Nanobody substitutions against a Verrucomicrobiota protein-tyrosine-phosphatase

Target sequence: MQQQRDLIITLCTGNVCRSPMAEKLLQHALSAEDSPLKDMKVVSAGVAAGYGEPASTNSIRALQKVGLDLSKHKSQPLSQDLLDRAFAVFGMTQSHLDITYAYHDTIPQRMHLFREFMEGQSHEIPDPFGGPLPLYVDCLDSMVEAIPSLMSYLRSECRSTDS

Starting nanobody, numbered sequentially along the chain: QVQLVESGGGLVQPGGSLRLSCAASGFTEPPNIMGWYRQAPGKQRELVARFVPNKPTRYADSVKGRFTISGDNAKNTVYLQMNSLKPEDTAVYYCNAFVIEGGNVFNIEYYWGQGTQVTVSS

Folding the sequences together gives this model.
């Protein structure tokens, strides 16, 4: 049997503010699931990111408030190699998905916003860059809100009977 | 001046078909993506379909297998063929263009048409 893809990408612009927080949150949520979900790996990337930059100080501080460690994060650009390995991509705003679609030859079928599966709520996560710590905490809270619906989506997709 | 002009909306019975058209003009460089969004009363605008020549099309899950997006570069036009229409497809449908100016991802623009009403009677 061929193995299903097990990589999930969280995606923003610079890979230092939003997508690193989303990565750690989602990886933590997956660790509490049964296989195959708990075996999935989450990475983050940016559509205009450099290599090797640390996460924003305020992103590290915000994530510490929920007991998760972002201090070892190193940024990376989104690449075709990452996309070719991905089970799914979760962007912070629509422009992240549209830039990816415009510049990459192939993309995974599962291209969504991180908050897409919430009902009656905004689906975008605005950039907190340049703002104070409370703005980063608000940003983190908007990701936390989305975790239950995102996990429900992932459970459904891993039980798909595609044939 | 950039313009996106939709046409082809109307009233149709459940199970029927409509073909939407969007004529684009006034762009200094071709849009990177063209597509269709829709907005039903009391709901947020949502993606329906995206079109870029020579790349996989993308559809909202709710319309896969029923809607087909296509383009005609000679006429600067994109189309949305909508089959097996359901009451939940009732919405204003908007043509959309996405431009990354000069290949600079920090200089992006979204352009919208005025919309065309699609009503599927129950």
């Amino acid at each position: 049997m061929q193995q299903q893809r097990d990589l999930i990408i969280t995606l923003c612009t610079g890979n230092v503010c939003r997508s690193p927080m989303a990565e750690k949150l989602l990886q933590h949520a997956l660790s509490a699931e049964d296989s195959p979900l708990k075996d999935m790996k989450v990475v983050s990337a940016g559509v205009a990111a450099g290599y090797g930059e640390p996460a924003s100080t305020n992103s590290i501080r915000a994530l510490q408030k929920v007991g998760l460690d972002l201090s070892k994060h190193k940024s990376q650009p989104l690449s075709q190699d990452l996309l070719d390995r991905a089970f799914a991509v979760f962007g912070m705003t629509q422009s992240h998905l549209d830039i990816t679609y415009a510049y990459h030859d192939t993309i995974p079928q599962r291209m969504h916003l991180f908050r897409e599966f919430m009902e009656g709520q905004s689906h975008e996560i605005p950039d907190p860059f340049g703002g104070p710590l409370p703005l980063y905490v608000d940003c983190l809270d908007s990701m936390v809100e989305a975790i239950p619906s995102l996990m429900s989506y992932l459970r459904s997709e891993c039980r798909s009977t595609d044939s | 001046q950039v313009q996106l002009v939709e046409s082809g909306g109307g009233l149709v019975q459940p199970g029927g078909s409509l073909r939407l058209s969007c004529a684009a003009s006034g762009f200094t460089e071709p849009p990177n993506i063209m597509g269709w969004y829709r907005q039903a009363p009391g709901k947020q605008r949502e993606l329906v379909a995206r079109f870029v020549p020579n790349k996989p099309t993308r559809y909202a899950d709710s319309v896969k297998g029923r809607f087909t997006i296509s383009g005609d570069n000679a006429k600067n036009t994109v189309y949305l063929q909508m089959n097996s229409l359901k009451p939940e497809d009732t919405a204003v449908y908007y043509c959309n263009a996405f431009v990354i100016e000069g290949g600079n991802v920090f200089n992006i623009e979204y352009y919208w048409g005025q919309g065309t009403q699609v009503t599927v009677s129950s």

All structures and binding outcomes here are computed predictions rather than measurements.

1. Q: In the binder's CDR2, R50 forms a salt bridge with target D98 and lies against target Y101, while I100 in CDR3 touches target I99 and Y103. What follows from R to L at position 50 and I to L at position 100? A: The calculation strongly disfavors this candidate and finds no reliable pose, so the starting design remains the baseline. Leucine cannot pair with the charge on D98, a plausible cost, though the two substitutions are not separated.

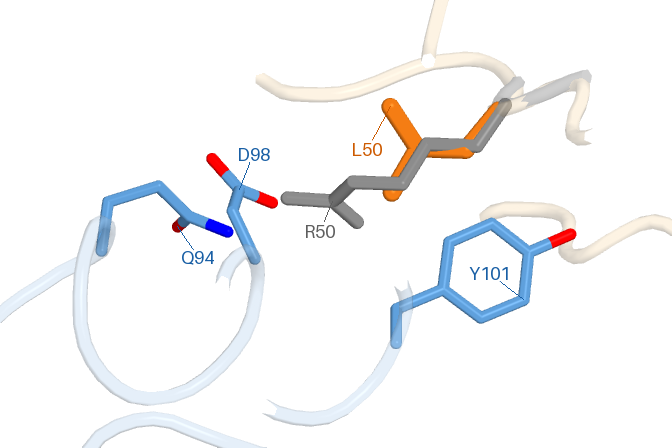
R to L at position 50, overlaid on the earlier pose near target Q94, D98 and Y101, with the old side chain gray, the new one orange and target residues blue. In every panel, a dashed line is a polar contact in that particular model; the discussion ignores those that don't recur across predictions.

2. Q: The backbone of binder P56 in CDR2 hydrogen-bonds to target Y101, and binder Y110 in CDR3 rests on and hydrogen-bonds to target D98. How do P to A at position 56 and Y to R at position 110 fare? A: They are predicted to impair binding and are dropped. With the pose uncertain, the cause is too: alanine may loosen the loop, or arginine may fit poorly in the ring's place.

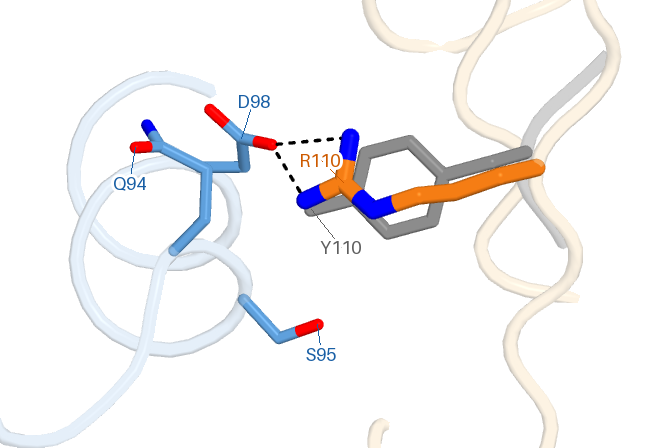
Y to R at position 110, with target Q94, S95 and D98.

3. Q: Binder R50 and Y110 both make polar contacts with target D98. What about R to D at position 50 with Y to T at position 110? A: The pair is heavily disfavored by the calculation, and the baseline stands. No dependable complex emerges. Aspartate would probably repel D98, and threonine may be too short to reach it.

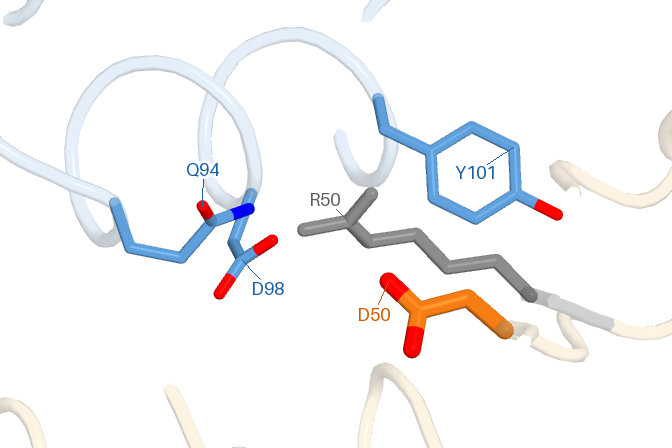
R to D at position 50, with target Q94, D98 and Y101.

4. Q: Binder K55 in CDR2 hydrogen-bonds to the backbone of target Y101 and A102, and binder F106 in CDR3 sits against target loop residues T13 and A48. What comes of K to R at position 55 and F to T at position 106? A: Predicted binding is impaired, so neither is kept. The model settles on no clear placement. Arginine retains the charge but changes the donor geometry, while threonine gives up hydrophobic surface; either could matter.

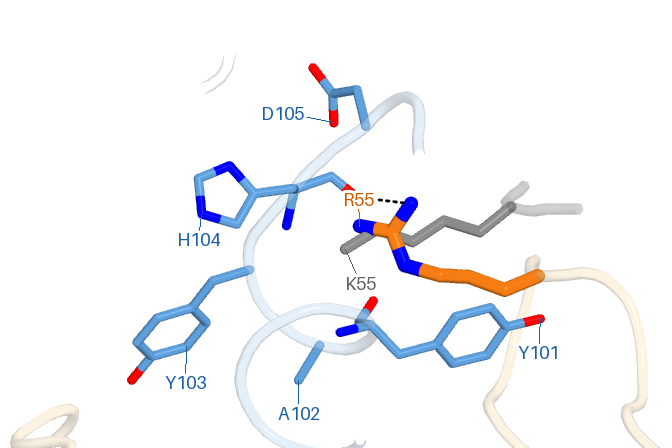
K to R at position 55, with target Y101, A102, Y103, H104 and D105.

5. Q: Binder I33 in CDR1 lies against target D98 and Y101. What does I to A at position 33 do alone? A: It is disfavored by the calculation, yields no trustworthy pose and is set aside. In this particular baseline, the larger side chain may be needed to fill space against the target helix.

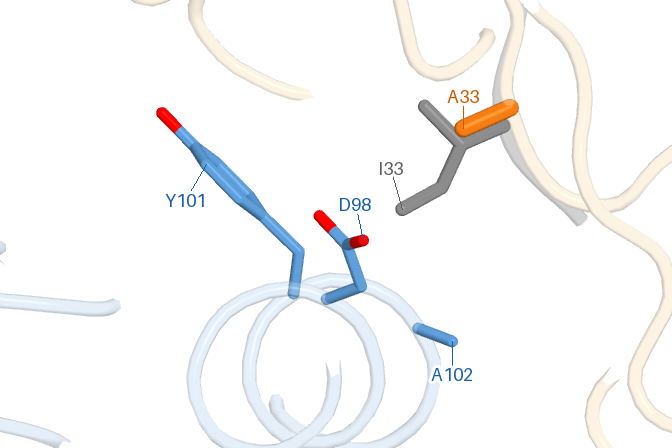
I to A at position 33, with target D98, Y101 and A102.

6. Q: Binder R58 in CDR2 hydrogen-bonds to the backbone of target Q109, and binder I108 in CDR3 only grazes target S95. How does the design respond to R to F at position 58 and I to Y at position 108? A: The candidate is predicted to improve binding and becomes the baseline. Binder F58 has no consistent partner, but Y108 rests on S95 and hydrogen-bonds to it. Tyrosine's reach and hydroxyl plausibly suit that small polar residue, although neither substitution is tested alone.

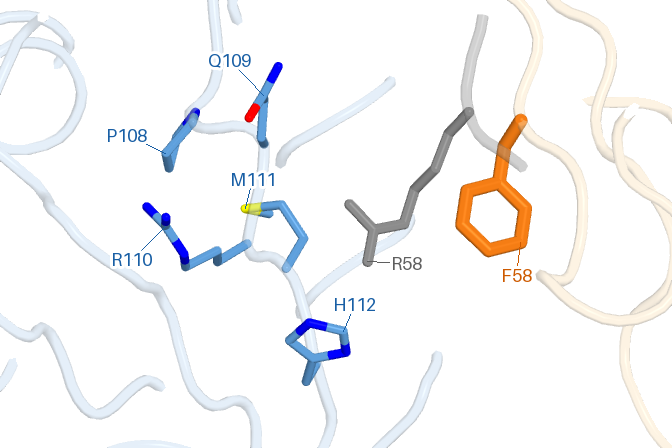
R to F at position 58, with target P108, Q109, R110, M111 and H112.

7. Q: Binder I33 touches target D98 and Y101, binder K55 bonds to the backbone of target Y101, A102 and H104, and binder Y108 engages target S95. What happens with I to F at position 33, K to R at position 55 and Y to S at position 108? A: The calculation disfavors them by a wide margin, and all are discarded. No convincing pose remains. Phenylalanine may crowd the helix, and serine may fall short of S95; arginine at 55 again has no separate test.

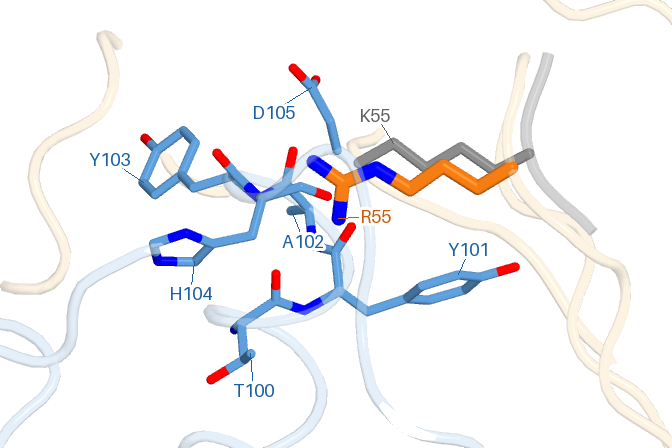
K to R at position 55, overlaid on the earlier pose near target T100 through D105.

8. Q: Binder V52 in CDR2 contacts target Y101, binder I100 contacts target I99 and Y103, and binder Y108 bonds to target S95. What is the effect of V to I at position 52, I to V at position 100 and Y to L at position 108? A: Binding is predicted to be severely impaired, leaving the baseline unchanged. The complex is too uncertain to inspect. Although all the new side chains are hydrophobic, valine shortens the reach at 100 and leucine cannot hydrogen-bond to S95, either of which may contribute.

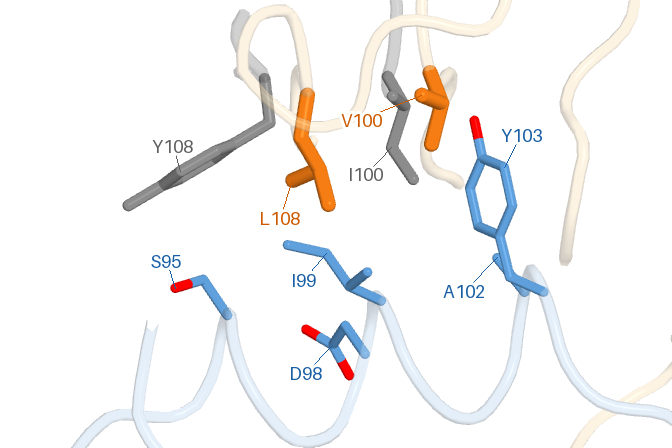
I to V at position 100 and Y to L at position 108, with target S95, D98, I99, A102 and Y103.

9. Q: With binder I100 still against target I99 and Y103, and binder Y108 against target S95, how do I to S at position 100 and Y to L at position 108 compare? A: This candidate is strongly disfavored by the calculation and goes no further. It has no reliable pose. Small, polar serine seems ill suited to a hydrophobic patch, but the leucine at 108, shared with the previous candidate, could explain both results.

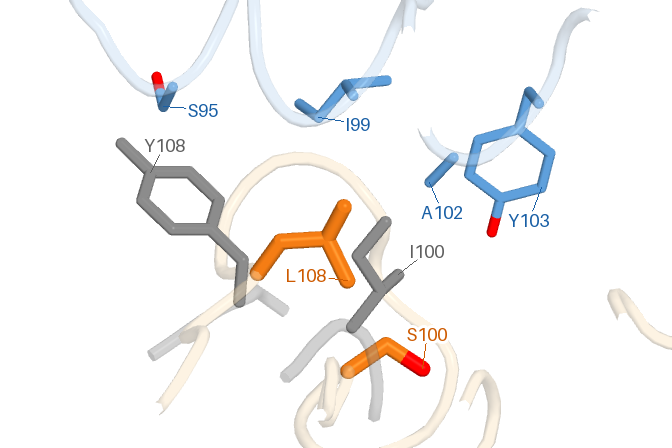
Y to L at position 108 and I to S at position 100, with target S95, I99, A102 and Y103.

10. Q: Binder K55 donates hydrogen bonds to the backbone of target Y101, A102 and H104, where the helix ends. What does K to E at position 55 bring? A: On its own, it is predicted to impair binding greatly, so lysine stays. The binder cannot be placed with confidence. Glutamate cannot donate to backbone carbonyls, and its negative charge is probably unwelcome at this helix end, near target D105.

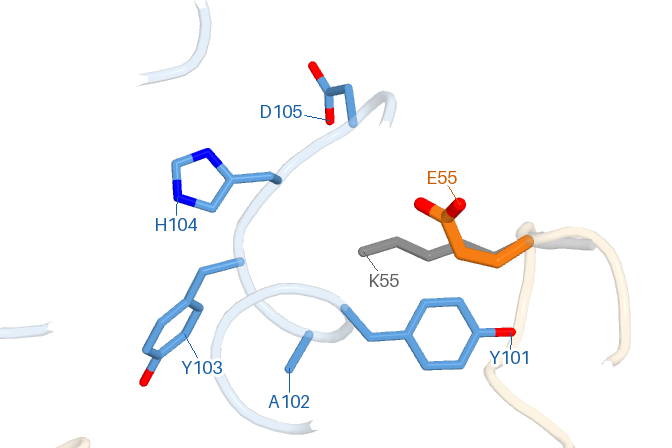
K to E at position 55, overlaid on the earlier pose near target Y101 through D105.

11. Q: Binder F106 touches target T13 and A48, while binder Y110 lies on target S95 and hydrogen-bonds to its backbone and to target D98. What results from F to Y at position 106 and Y to I at position 110? A: The calculation sharply disfavors the pair, and the baseline holds. No credible pose is found. Isoleucine lacks the hydroxyl for bonding at 110, and an added hydroxyl at 106 may be awkward to bury.

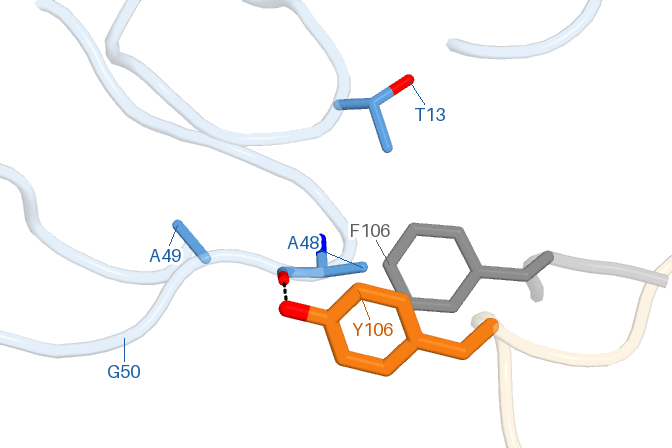
F to Y at position 106, with target T13, A48, A49 and G50.

12. Q: Binder I100 and V105, both in CDR3, share target I99 and Y103, and V105 also touches target A48. How does the calculation treat I to Y at position 100 with V to Y at position 105? A: They are strongly disfavored and not retained. Without a dependable pose the reason is a guess, but two large rings may overfill this patch.

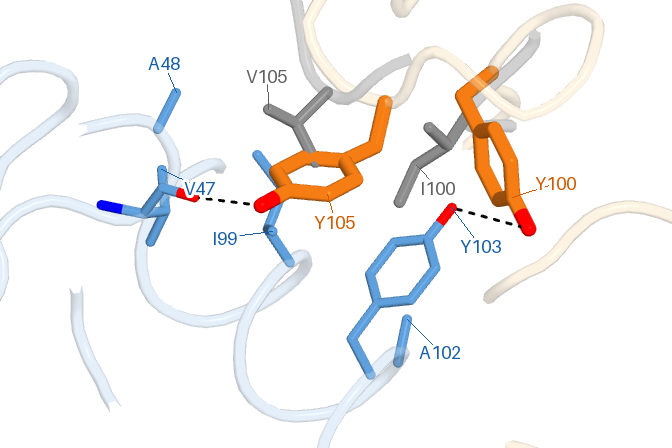
V to Y at position 105 and I to Y at position 100, with target V47, A48, I99, A102 and Y103.

13. Q: Binder I100 lies against target I99 and Y103. What does I to L at position 100 do by itself? A: It is favored by the calculation and joins the baseline. L100 contacts target A102 and Y103. Binder N32 and F98 also reach A102, and binder K55 meets target D105 while losing its bond to A102. Binder Q44 loses its bond to target Q121, and binder F106 leaves target T13. Leucine's different branching may seat the loop better, which casts suspicion on the substitution at 50 in the first candidate, although the baseline differs.

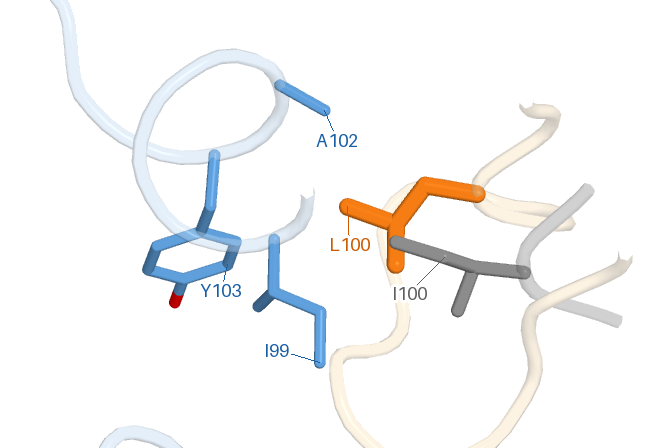
I to L at position 100, with target I99, A102 and Y103.

14. Q: Binder K55 bonds to the backbone of target Y101 and H104 and touches target D105 and I107. In CDR3, binder G103 brushes target Y103, and binder Y110 contacts target S95 and bonds to D98. What about K to H at position 55, G to A at position 103 and Y to L at position 110? A: A large impairment of binding is predicted, so none is adopted. The pose is unresolved. Histidine has less reach, alanine may strain a turn, and leucine forfeits the bond to D98; their shares are unknown.

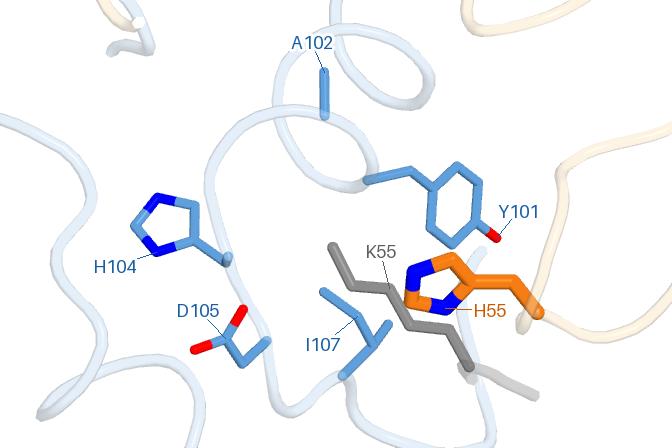
K to H at position 55, with target Y101, A102, H104, D105 and I107.

15. Q: Binder I33 rests on target D98 and Y101, and binder F106 on target A48. What follows from I to A at position 33 with F to L at position 106? A: The pair is predicted to improve binding and forms the new baseline. Binder A33 only skims D98, while L106 keeps the A48 contact. Binder R50 gains contact with target Q94, and binder N32 and F98 leave target A102. These contacts do not explain the gain. Alanine at 33 was disfavored earlier, so its effect probably depends on the surrounding residues.

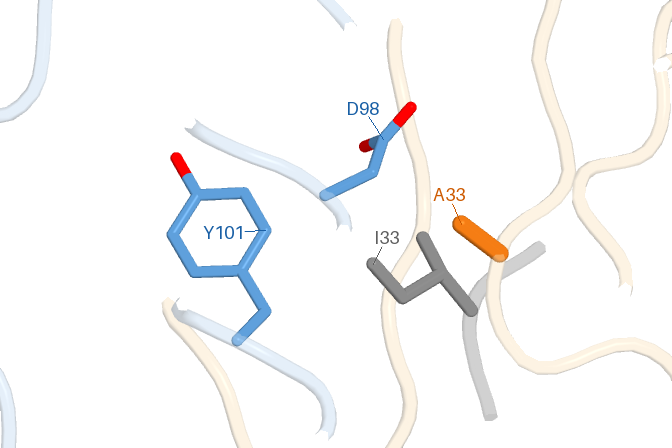
I to A at position 33, with target D98 and Y101.

16. Q: Binder V52 touches target Y101, and binder V105 touches target A48, I99 and Y103. How do V to I at position 52 and V to P at position 105 fare? A: Predicted binding is essentially unchanged, and the baseline is retained. I52 stays on Y101, P105 keeps A48 and Y103 but not I99, and binder K55 loses its bond to target H104. Compact nonpolar replacements appear tolerable here.

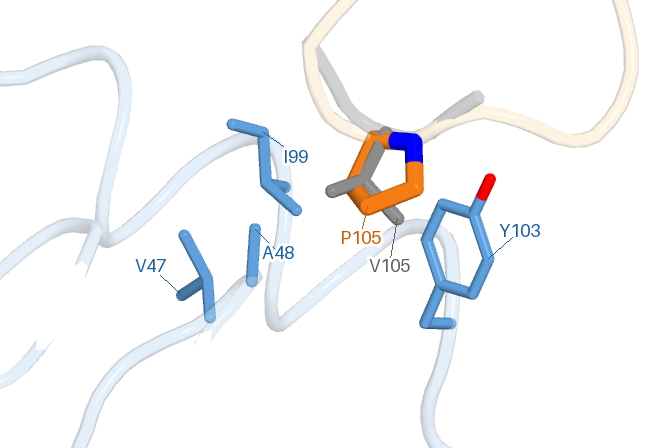
V to P at position 105, with target V47, A48, I99 and Y103.

17. Q: Binder V52 and K55 both touch target Y101; K55 also touches target I107 and bonds to the backbone of Y101 and H104. What happens with V to W at position 52 and K to Y at position 55? A: The calculation rates this about level with the baseline, which stays. W52 lies on Y101 and hydrogen-bonds to target D98. Y55 contacts Y101 and I107 and bonds to the backbone of target H104 and D105. Binder N32 regains target A102, and binder R50 leaves target Q94. A neutral donor can apparently replace lysine, at least alongside W52.

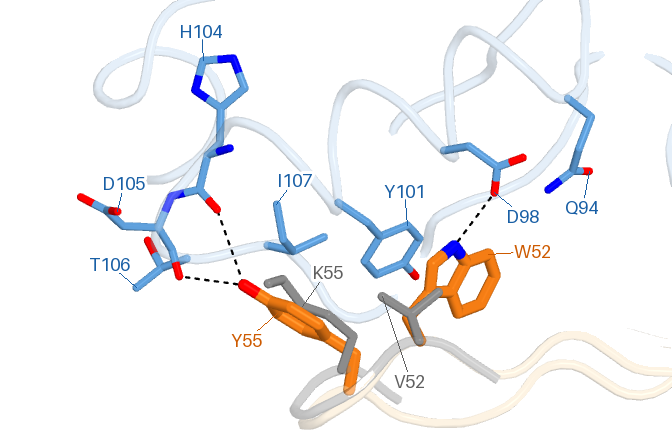
K to Y at position 55 and V to W at position 52, with target Q94, D98, Y101 and H104 through I107.

18. Q: Binder V52 contacts target Y101, whereas binder T57 in CDR2 and E101 in CDR3 have no lasting target contact. What comes of V to I at position 52, T to S at position 57 and E to Y at position 101? A: The calculation favors this candidate, and it becomes the baseline. I52 remains on target Y101, and the other two still lack partners. Binder F58 gains target Y101 and I107 while leaving E116, binder Q44 meets target Q121, and binder R50 leaves target Q94. The benefit may be indirect, through a repositioned CDR2, and cannot be assigned to one substitution.

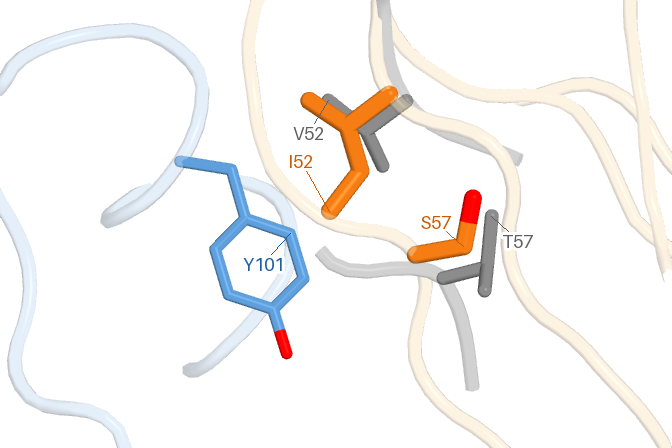
V to I at position 52 and T to S at position 57, with target Y101.

This last baseline is the best design overall, strongly favored over the start and with a confidently predicted interface. It carries A33, I52, S57, F58, L100, Y101, L106 and Y108.

Final sequence: QVQLVESGGGLVQPGGSLRLSCAASGFTEPPNAMGWYRQAPGKQRELVARFIPNKPSFYADSVKGRFTISGDNAKNTVYLQMNSLKPEDTAVYYCNAFVLYGGNVLNYEYYWGQGTQVTVSS

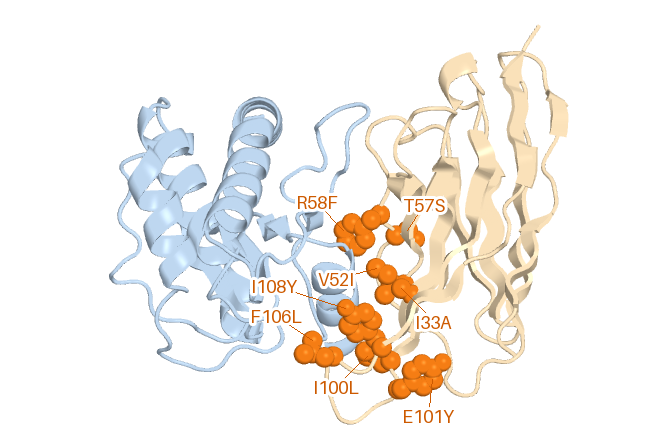
The whole final complex, with the target pale blue, the binder pale orange and side chains that differ from the start as orange spheres.

The predictions favor a binder that covers the target helix from S95 to Y103. On its polar side, they favor binder R50 for a salt bridge to target D98, Y110 for hydrogen bonds to D98 and the S95 backbone, and Y108 for bonding to S95. Every candidate replacing these residues is disfavored, though always with other substitutions present.

Nonpolar side chains carry much of the rest. Binder F98 covers target D98 and I99, L100 meets target Y103, V105 spans target A48 and Y103, and L106 touches target T13 and A48. Binder I52 and F58 lie against target Y101, with F58 extending to I107 and M111. Leucine over isoleucine at 100 is the only gain isolated to a single substitution. Binder position 55 appears to need a long hydrogen-bond donor for the target backbone near H104, such as lysine or, together with W52, tyrosine.

The predictions argue most directly against glutamate at binder position 55. With less certainty, they discourage an acid at 50, losing either tyrosine at 108 or 110, a small side chain at 100, and bulky rings at both 100 and 105. Alanine at 33 is best judged in the context of each baseline.